The target is the type VII secretion system protein EssD-like domain-containing protein from Actinomyces, possibly a single domain of it.

Target sequence: MEVDGHMEPLDKANGEKGVRSAHTQRKVKALGDDLPGEHNGGHGAGTQFHGPPEKINVVAMLKEVNQNFPDSGFKSYHALETDIAKNPGNYQNFAVDFNYRDPAGPELTNTERVPTDFKATWTDAEGIPRREKFVNHPEKGHP

Starting binder sequence: EIHYVDELILVEGPRPLNSPEEIERVIARRKKARIFFKDGLLHLRVKLRNGDIYTFIYRRVPLQ

Predicted starting complex, target first:
């Protein structure tokens, strides 16, 4: 009974495992091929939190956002997910909003299907609203 | 050992989606996406350029 909407970790003690599709991740990664930087097929909700392997949950992310590169100048989504896994009670009502480029025509191009940024929001264990913004574009992520 | 079936279920939208190809077309046209947890379930909501909104839940359902 969870109206509070927090990230539920896998129940590894009962053999629960995350599911990935390397094929889907490669296809989504390729959406960023014409943009600067190296992209990964990252997950919107990590597989350690029951995130599905389907394309709806796979997002082209800069490698610096999807992995932990502390000196890169980018905020790492992987680092946030690591903290959620260690401190799940601090991340209530967790949500992530992805924003995309303005389309040039009636159909989205591959580049237009790569988010420019996304924002995680949650309520912490003390009931305080929190947010974290992730810049997913090389020009905006470097000081 | 418990066996599960993973389901991605459409729970909100302007029309049903009856094939993987239709779902793929929706995902390929998303302008905004939101991922959130509600009622213990992962929700995935997409908004298309034309304003259409589709919401899916993802759940593991134990086999009976």
């Amino acid at each position: 009974m969870e109206v509070d909407g927090h990230m539920e970790p896998l129940d590894k003690a009962n053999g629960e495992k995350g599911v990935r599709s390397a094929h889907t991740q490669r296809k989504v990664k390729a959406l960023g091929d014409d943009l600067p930087g190296e992209h990964n097929g990252g997950h919107g909700a990590g597989t350690q939190f029951h995130g599905p392997p389907e394309k709806i949950n796979v997002v082209a992310m800069l490698k610096e956002v999807n992995q932990n590169f502390p000196d890169s100048g980018f905020k790492s989504y992987h680092a946030l997910e690591t903290d959620i896994a260690k401190n799940p009670g601090n991340y209530q009502n967790f949500a992530v909003d992805f924003n995309y480029r303005d389309p040039a025509g009636p159909e989205l191009t591959n580049t237009e299907r790569v988010p420019t940024d996304f924002k995680a929001t949650w309520t912490d264990a003390e009931g305080i609203p929190r947010r974290e913004k992730f810049v997913n574009h090389p020009e905006k992520g470097h000081p | 050992e418990i066996h599960y079936v993973d389901e991605l279920i459409l729970v909100e939208g302007p029309r049903p989606l009856n094939s993987p190809e239709e779902i793929e077309r929706v995902i390929a046209r998303r302008k905004k996406a939101r991922i959130f947890f509600k009622d213990g379930l992962l929700h995935l909501r997409v908004k298309l350029r034309n304003g259409d909104i589709y919401t899916f839940i993802y759940r593991r359902v134990p086999l009976q």

All structures and outcomes below are computed rather than measured, and real binding may differ.

The first mutant, A33R, is predicted to bind more weakly than the starting design. Binder A33, in strand 2, rests against target F98 and forms a backbone hydrogen bond with it. Arginine keeps both contacts, packs against target I56, and hydrogen-bonds to target Y100 and the backbone of I56 and V58. Binder R30 already serves these three hydrogen-bond partners, so a second arginine may crowd the site with positive charge. The starting design remains the incumbent.

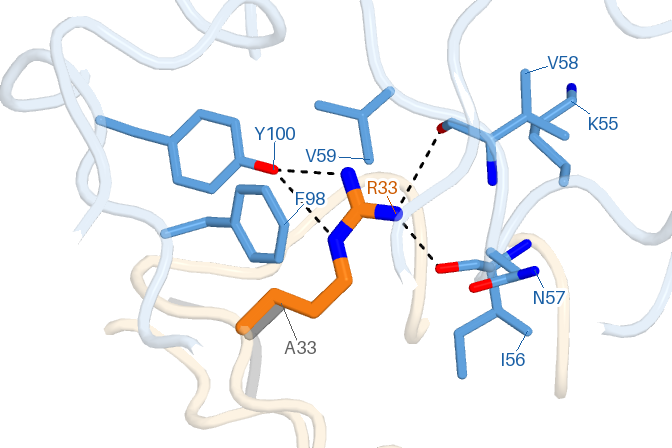
A33R near target I56, V58, F98 and Y100, with the old side chain gray, the new one orange and target residues blue. The close-ups each come from a single predicted structure, whose polar contacts are dashed; the text counts only contacts that most of the models share.

Y58L is predicted to be harmless but brings no gain, and it is not kept. Binder position 58, in strand 4, lies against target P52 as either tyrosine or leucine. An aliphatic side chain apparently covers the proline ring about as well as an aromatic one.

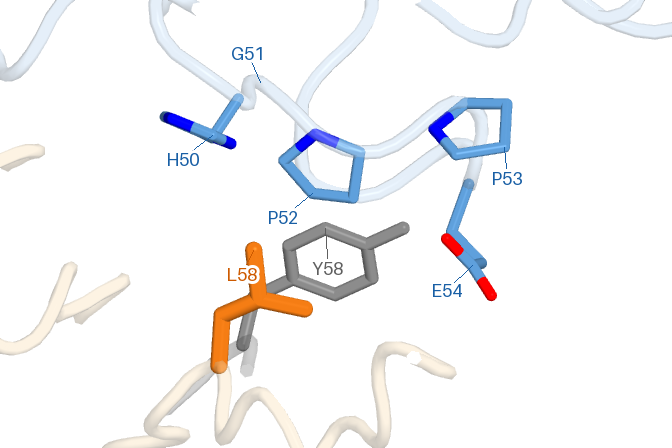
Y58L beside target P52 and the surrounding loop, H50 to E54.

R34H+Y58F leaves predicted binding about the same, so the incumbent stands. In binder strand 2, histidine replaces the salt bridge from R34 to target D97 with a hydrogen bond and still packs against that aspartate. Binder F58 retains target P52 and also touches E54. Unless the two effects cancel, a hydrogen-bonding partner seems sufficient for D97.

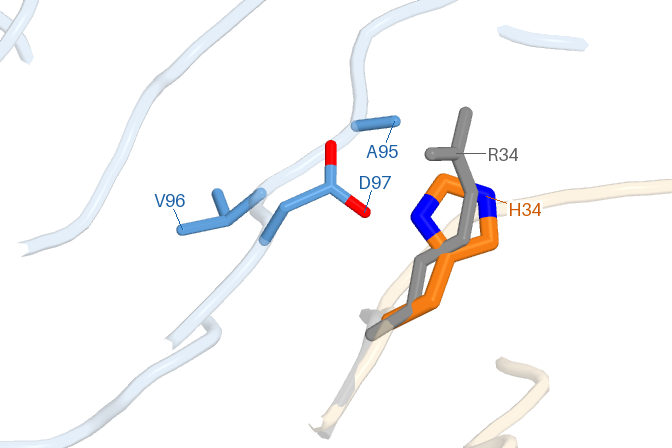
R34H next to target A95, V96 and D97.

K32R+K38I is predicted to diminish binding and is dropped. Both binder lysines sit in strand 2 and only graze the target. R32 gains packing and a salt bridge with target D97, while I38 remains peripheral, near target V3 and D4. Elsewhere, binder F37, L42 and L44 lose their packing on target H6, A45 and N57, respectively. These losses may outweigh the new ion pair, although neither mutation can be singled out.

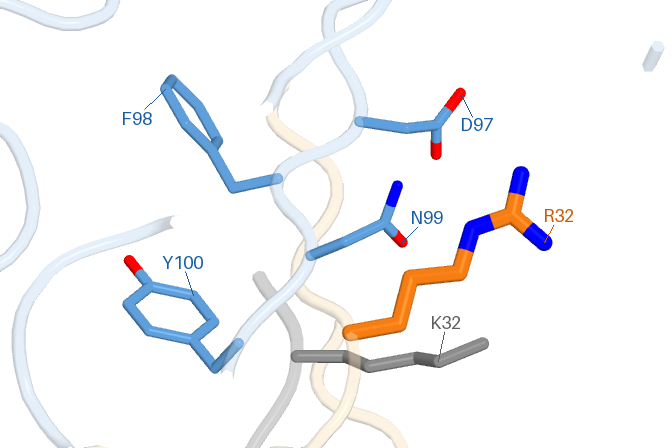
K32R alongside target D97, F98, N99 and Y100.

The mutant R30K+F37H is predicted to be harmful and is also set aside. From a binder loop, R30 hydrogen-bonds to target Y100 and the backbone of I56 and V58. Lysine, which lacks the branched array of donors in arginine, only leans on Y100. In binder strand 2, F37 covers target G5, H6 and M7, whereas the smaller, more polar histidine keeps only M7. Either loss could account for the result.

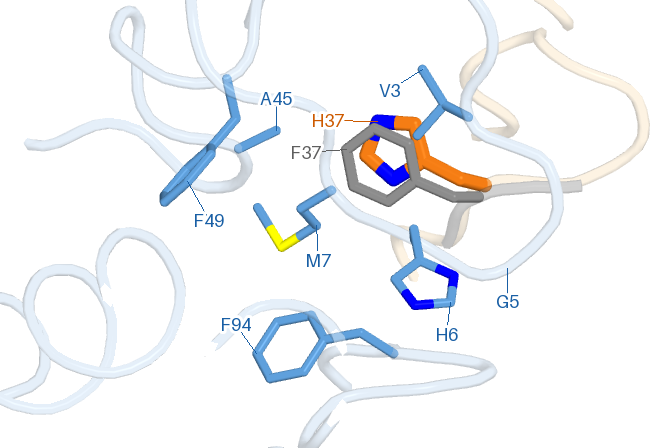
F37H with target G5, H6, M7 and nearby residues.

L8F+A28E is predicted to bind more tightly and becomes the incumbent. Binder L8, in strand 1, packs against target E54 and I56, but F8 has no persistent target contact. In the binder helix, A28 only brushes target L108 and R113; E28 forms salt bridges with target K55 and R113, and its backbone hydrogen-bonds to R113. Binder Y4 also gains a backbone hydrogen bond with target K17, and binder V5 settles against target P52. An acid between two basic residues is an attractive explanation, but the pair does not separate this from a repositioning of the binder's N-terminal segment.

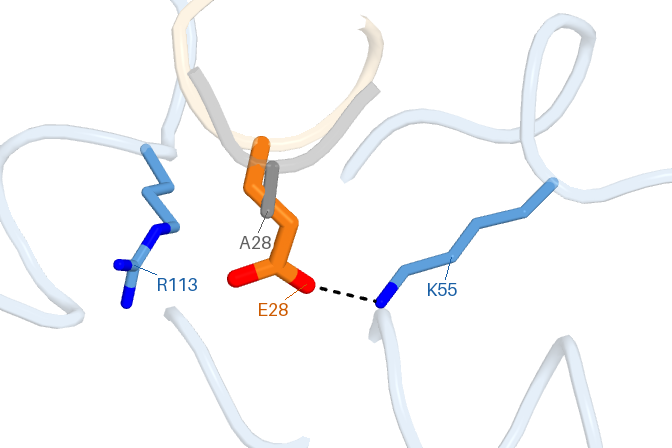
A28E with target K55 and R113.

Against this new incumbent, F37E is predicted to be harmful and is not retained. The binder glutamate still touches target G5 and H6 and adds hydrogen bonds to the backbone of H6 and M7, but it gives up the packing on M7. Polar bonds probably compensate poorly for a nonpolar ring on this patch. In addition, binder D6 approaches the like-charged target E54, and binder Y4 and V5 lose their contacts with target E16, K17 and V19.

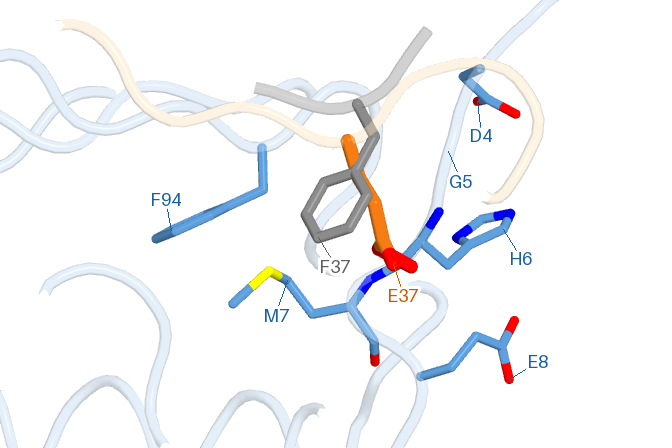
F37E against target residues D4 to E8 and F94.

Predicted binding also weakens with D39A, and the incumbent is unchanged. Binder D39 lies in a loop close to target D4, so alanine, which hardly contacts D4, should relieve a repulsion. The local contacts therefore do not explain the outcome. Binder Y4 and V5 again lose target E16, K17 and V19, which suggests an indirect effect, perhaps through the shape of the mutated loop.

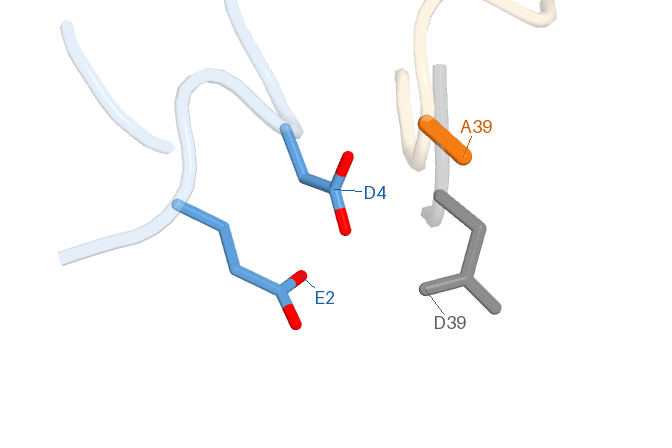
D39A near target E2 and D4.

E24W+Y58M is predicted to bind much more weakly and is discarded. In the binder helix, tryptophan packs against target K55 and I56 but cannot reproduce the salt bridge from E24 to K55. Binder Y58, which in this incumbent touches target P52, E54 and I56 and hydrogen-bonds to E54, gives way to a methionine that touches only P52. The same N-terminal contacts of binder Y4 and V5 disappear too. The earlier tolerance at position 58 might point toward E24W, but it was seen in another background, where tyrosine made fewer contacts.

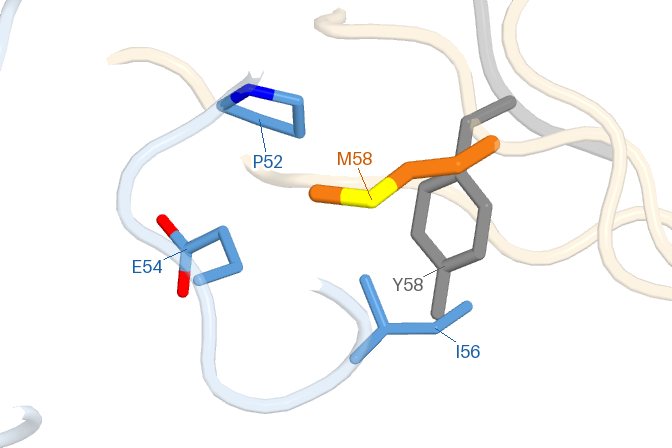
Y58M with target P52, E54 and I56, the old binder overlaid on the new pose.

Y4F+K31S is predicted to be neutral and is not carried forward. In the binder's N-terminal loop, F4 preserves the packing of Y4 on target E16 and H50 and its backbone hydrogen bond with K17, so the hydroxyl appears dispensable. In binder strand 2, S31 loses both the salt bridge of K31 to target D102 and its backbone hydrogen bond with Y100. A hydrogen bond gained between binder R30 and the backbone of target V58 may offset this.

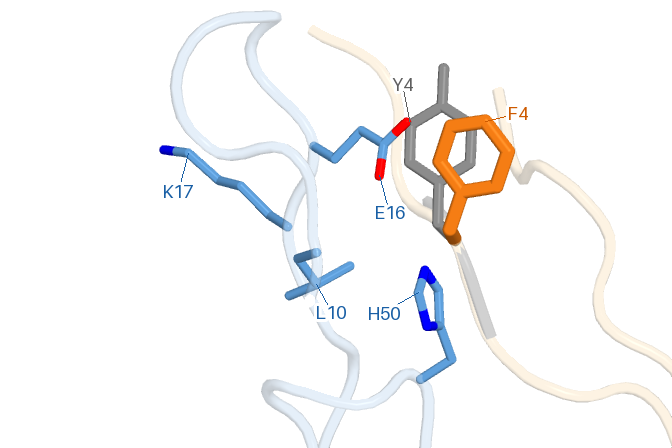
Y4F among target L10, E16, K17 and H50.

With Y4P+R49Q, binding is predicted to diminish, and the incumbent stays. Proline has neither an aromatic ring nor a backbone NH, and binder P4 holds none of the contacts with target E16, K17 and H50. Nearby, binder V5 loses target P52, and binder D6 loses its backbone hydrogen bond with target H50. Binder R49, in another loop, hydrogen-bonds to the backbone of target R101 and E112 and packs against P103 and L108; the shorter glutamine keeps only P103. Both sites lose contacts, so their shares of the effect are unresolved.

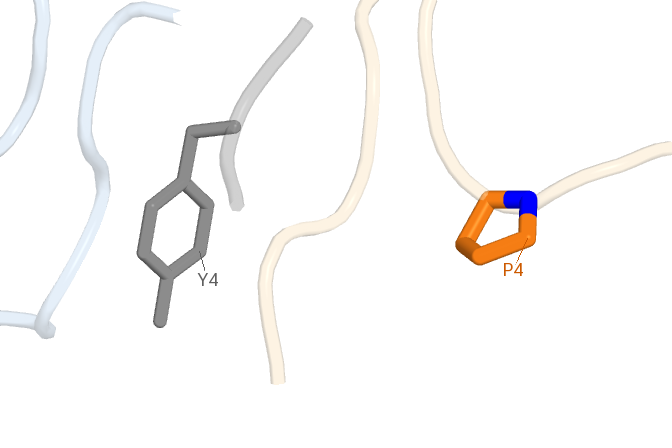
Y4P, with the old binder overlaid on the new pose and no target residue close enough to draw.

E28I+F37Y is predicted to bind more weakly and is rejected. Binder I28 still touches target R113 but forfeits the salt bridges to K55 and R113. Binder Y37 covers target G5 and H6 but no longer M7, and binder Y4 and V5 again lose target E16, K17 and V19. The result is consistent with a preference for an acid at 28 and an unsubstituted ring at 37, without isolating either.

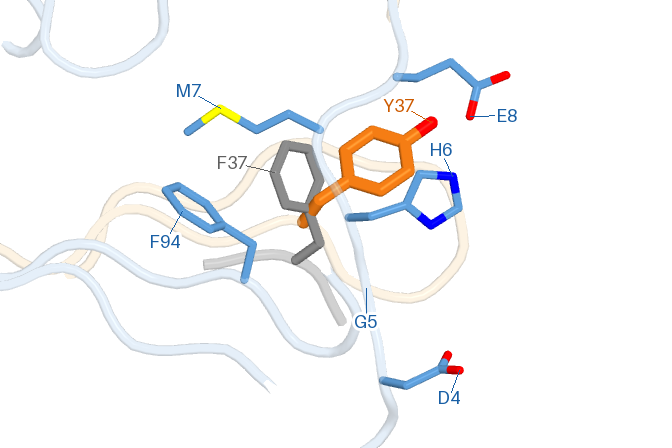
F37Y beside target G5, H6, M7 and their neighbors.

F37A+R60Q is predicted to be very harmful and is not adopted. Binder A37 reaches only target G5, although binder L42 now contacts M7. In the binder's C-terminal loop, R60 forms a salt bridge with target E8 and packs against H50, whereas Q60 makes only glancing contact with the target. Binder Y4 and V5 also lose target K17, V19 and P52. Removing a large nonpolar contact and an ion pair together plausibly accounts for the size of the drop.

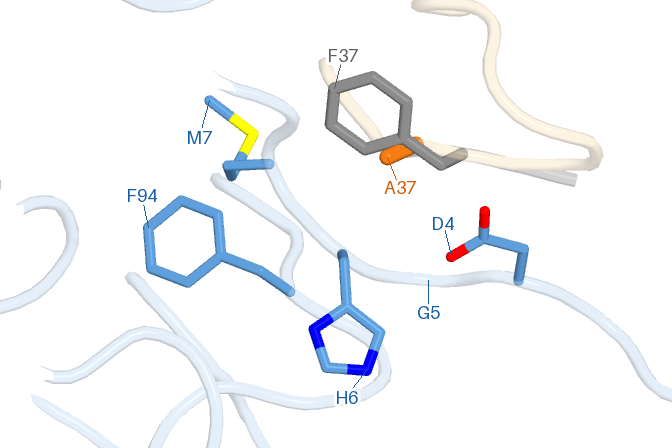
F37A with target D4, G5, H6, M7 and F94.

The single mutation E24R is predicted to diminish binding, leaving the incumbent in place. Binder E24 packs against target K55 and pairs with its charge, while R24 has no lasting target contact. Binder V5 and L44 also lose their packing on target P52 and N57, respectively. Like tryptophan, arginine removes the salt bridge, which suggests that this helix position needs an acid opposite K55.

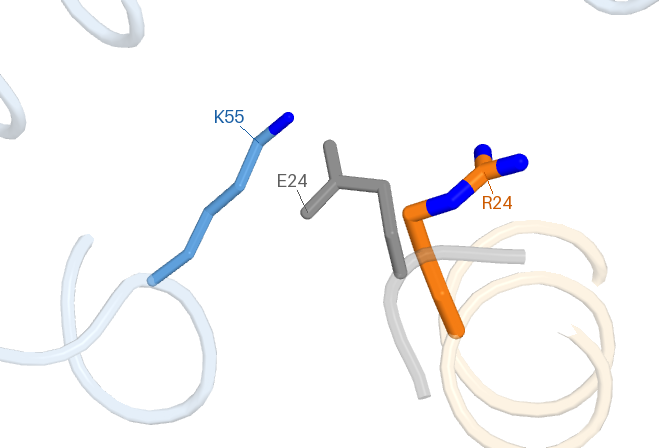
E24R and target K55.

K31R is predicted to boost binding and becomes the incumbent. Binder R31 keeps the backbone hydrogen bond with target Y100 and gives up the salt bridge to D102. In exchange, it packs against target Y100 and L108 and hydrogen-bonds to the backbone of R101 and E112. Binder R30 and R49 gain hydrogen bonds to the backbone of target V58 and G105, respectively. The flat guanidinium group, with its several donors, seems better suited than lysine to this backbone-lined site, and the near-neutral K31S pair suggests that the salt bridge was worth little.

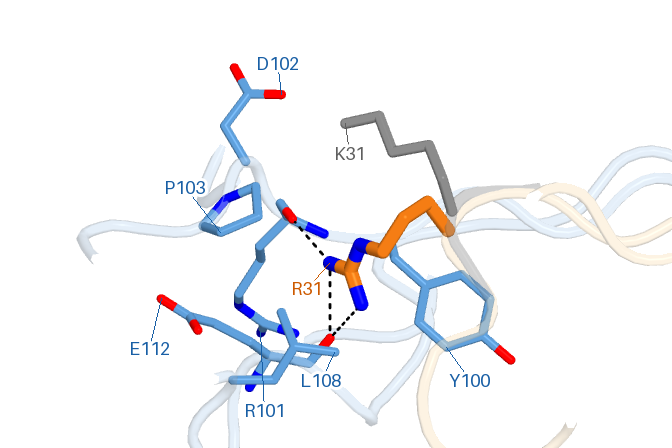
R31 in place of K31, near target Y100 to P103, L108 and E112.

P20Q+A33L is predicted to be helpful and replaces the incumbent. Binder position 20, in the helix, has no stable target contact as either residue, although removing proline could affect the helix itself. Binder L33 keeps the backbone hydrogen bond and packing with target F98, and it may fill that space better than alanine without the charge of arginine. Binder Y4 gains a backbone hydrogen bond to target H50, and binder I35 packs against target V96, while a few contacts with target K17 and K55 lapse. The contacts do not establish which mutation is responsible.

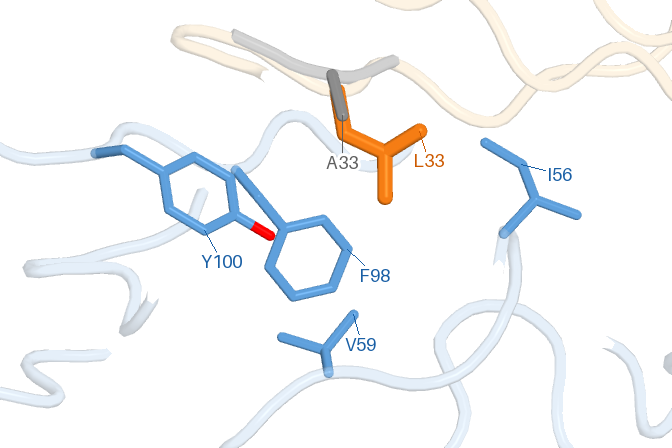
A33L amid target I56, V59, F98 and Y100.

The best design overall carries L8F, P20Q, A28E, K31R and A33L. It is predicted to bind far more tightly than the starting design, and its interface is modelled with confidence.

Final binder sequence: EIHYVDEFILVEGPRPLNSQEEIERVIERRRKLRIFFKDGLLHLRVKLRNGDIYTFIYRRVPLQ

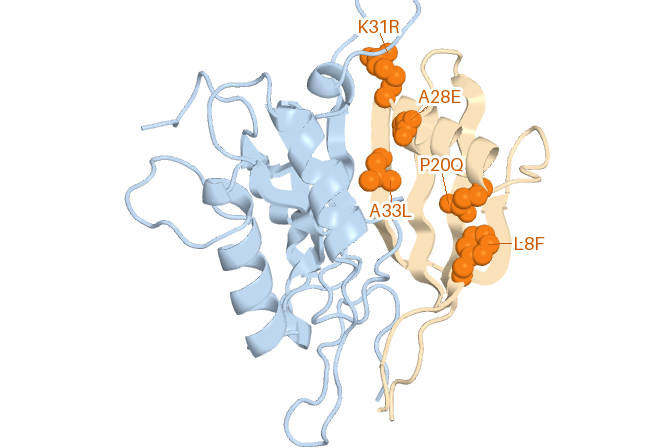
The final complex, with the target pale blue, the binder pale orange and the side chains that differ from the start as orange spheres.

For this target, the predictions favor a binder strand that pairs through its backbone with target V96, F98 and Y100, using binder positions 35, 33 and 31. Along that strand, they favor isoleucine at 35, leucine at 33, a hydrogen-bonding partner for target D97 at 34, and arginine at 31, although the side-chain contacts of R31 vary between models. Phenylalanine at binder 37 suits target G5, H6 and M7; every mutant that replaces it is predicted to bind more weakly, though only F37E isolates the position.

Around this core, the predictions favor acids at binder 24 and 28 facing target K55, and nonpolar residues at 27, 42, 44 and 56 against target P52 and I56. Binder 58 also needs to cover P52 but tolerates leucine or phenylalanine in the starting background. An aromatic residue at binder 4 helps hold the N-terminal segment against target E16, K17 and H50, and contacts from this segment are lost in many mutants predicted to be harmful. Arginines at binder 30, 49 and 60 appear worth keeping, on evidence from paired mutations only. The changes to avoid are arginine at binder 24 or 33, a charged residue at 37, alanine at 39 and, less certainly, proline at 4.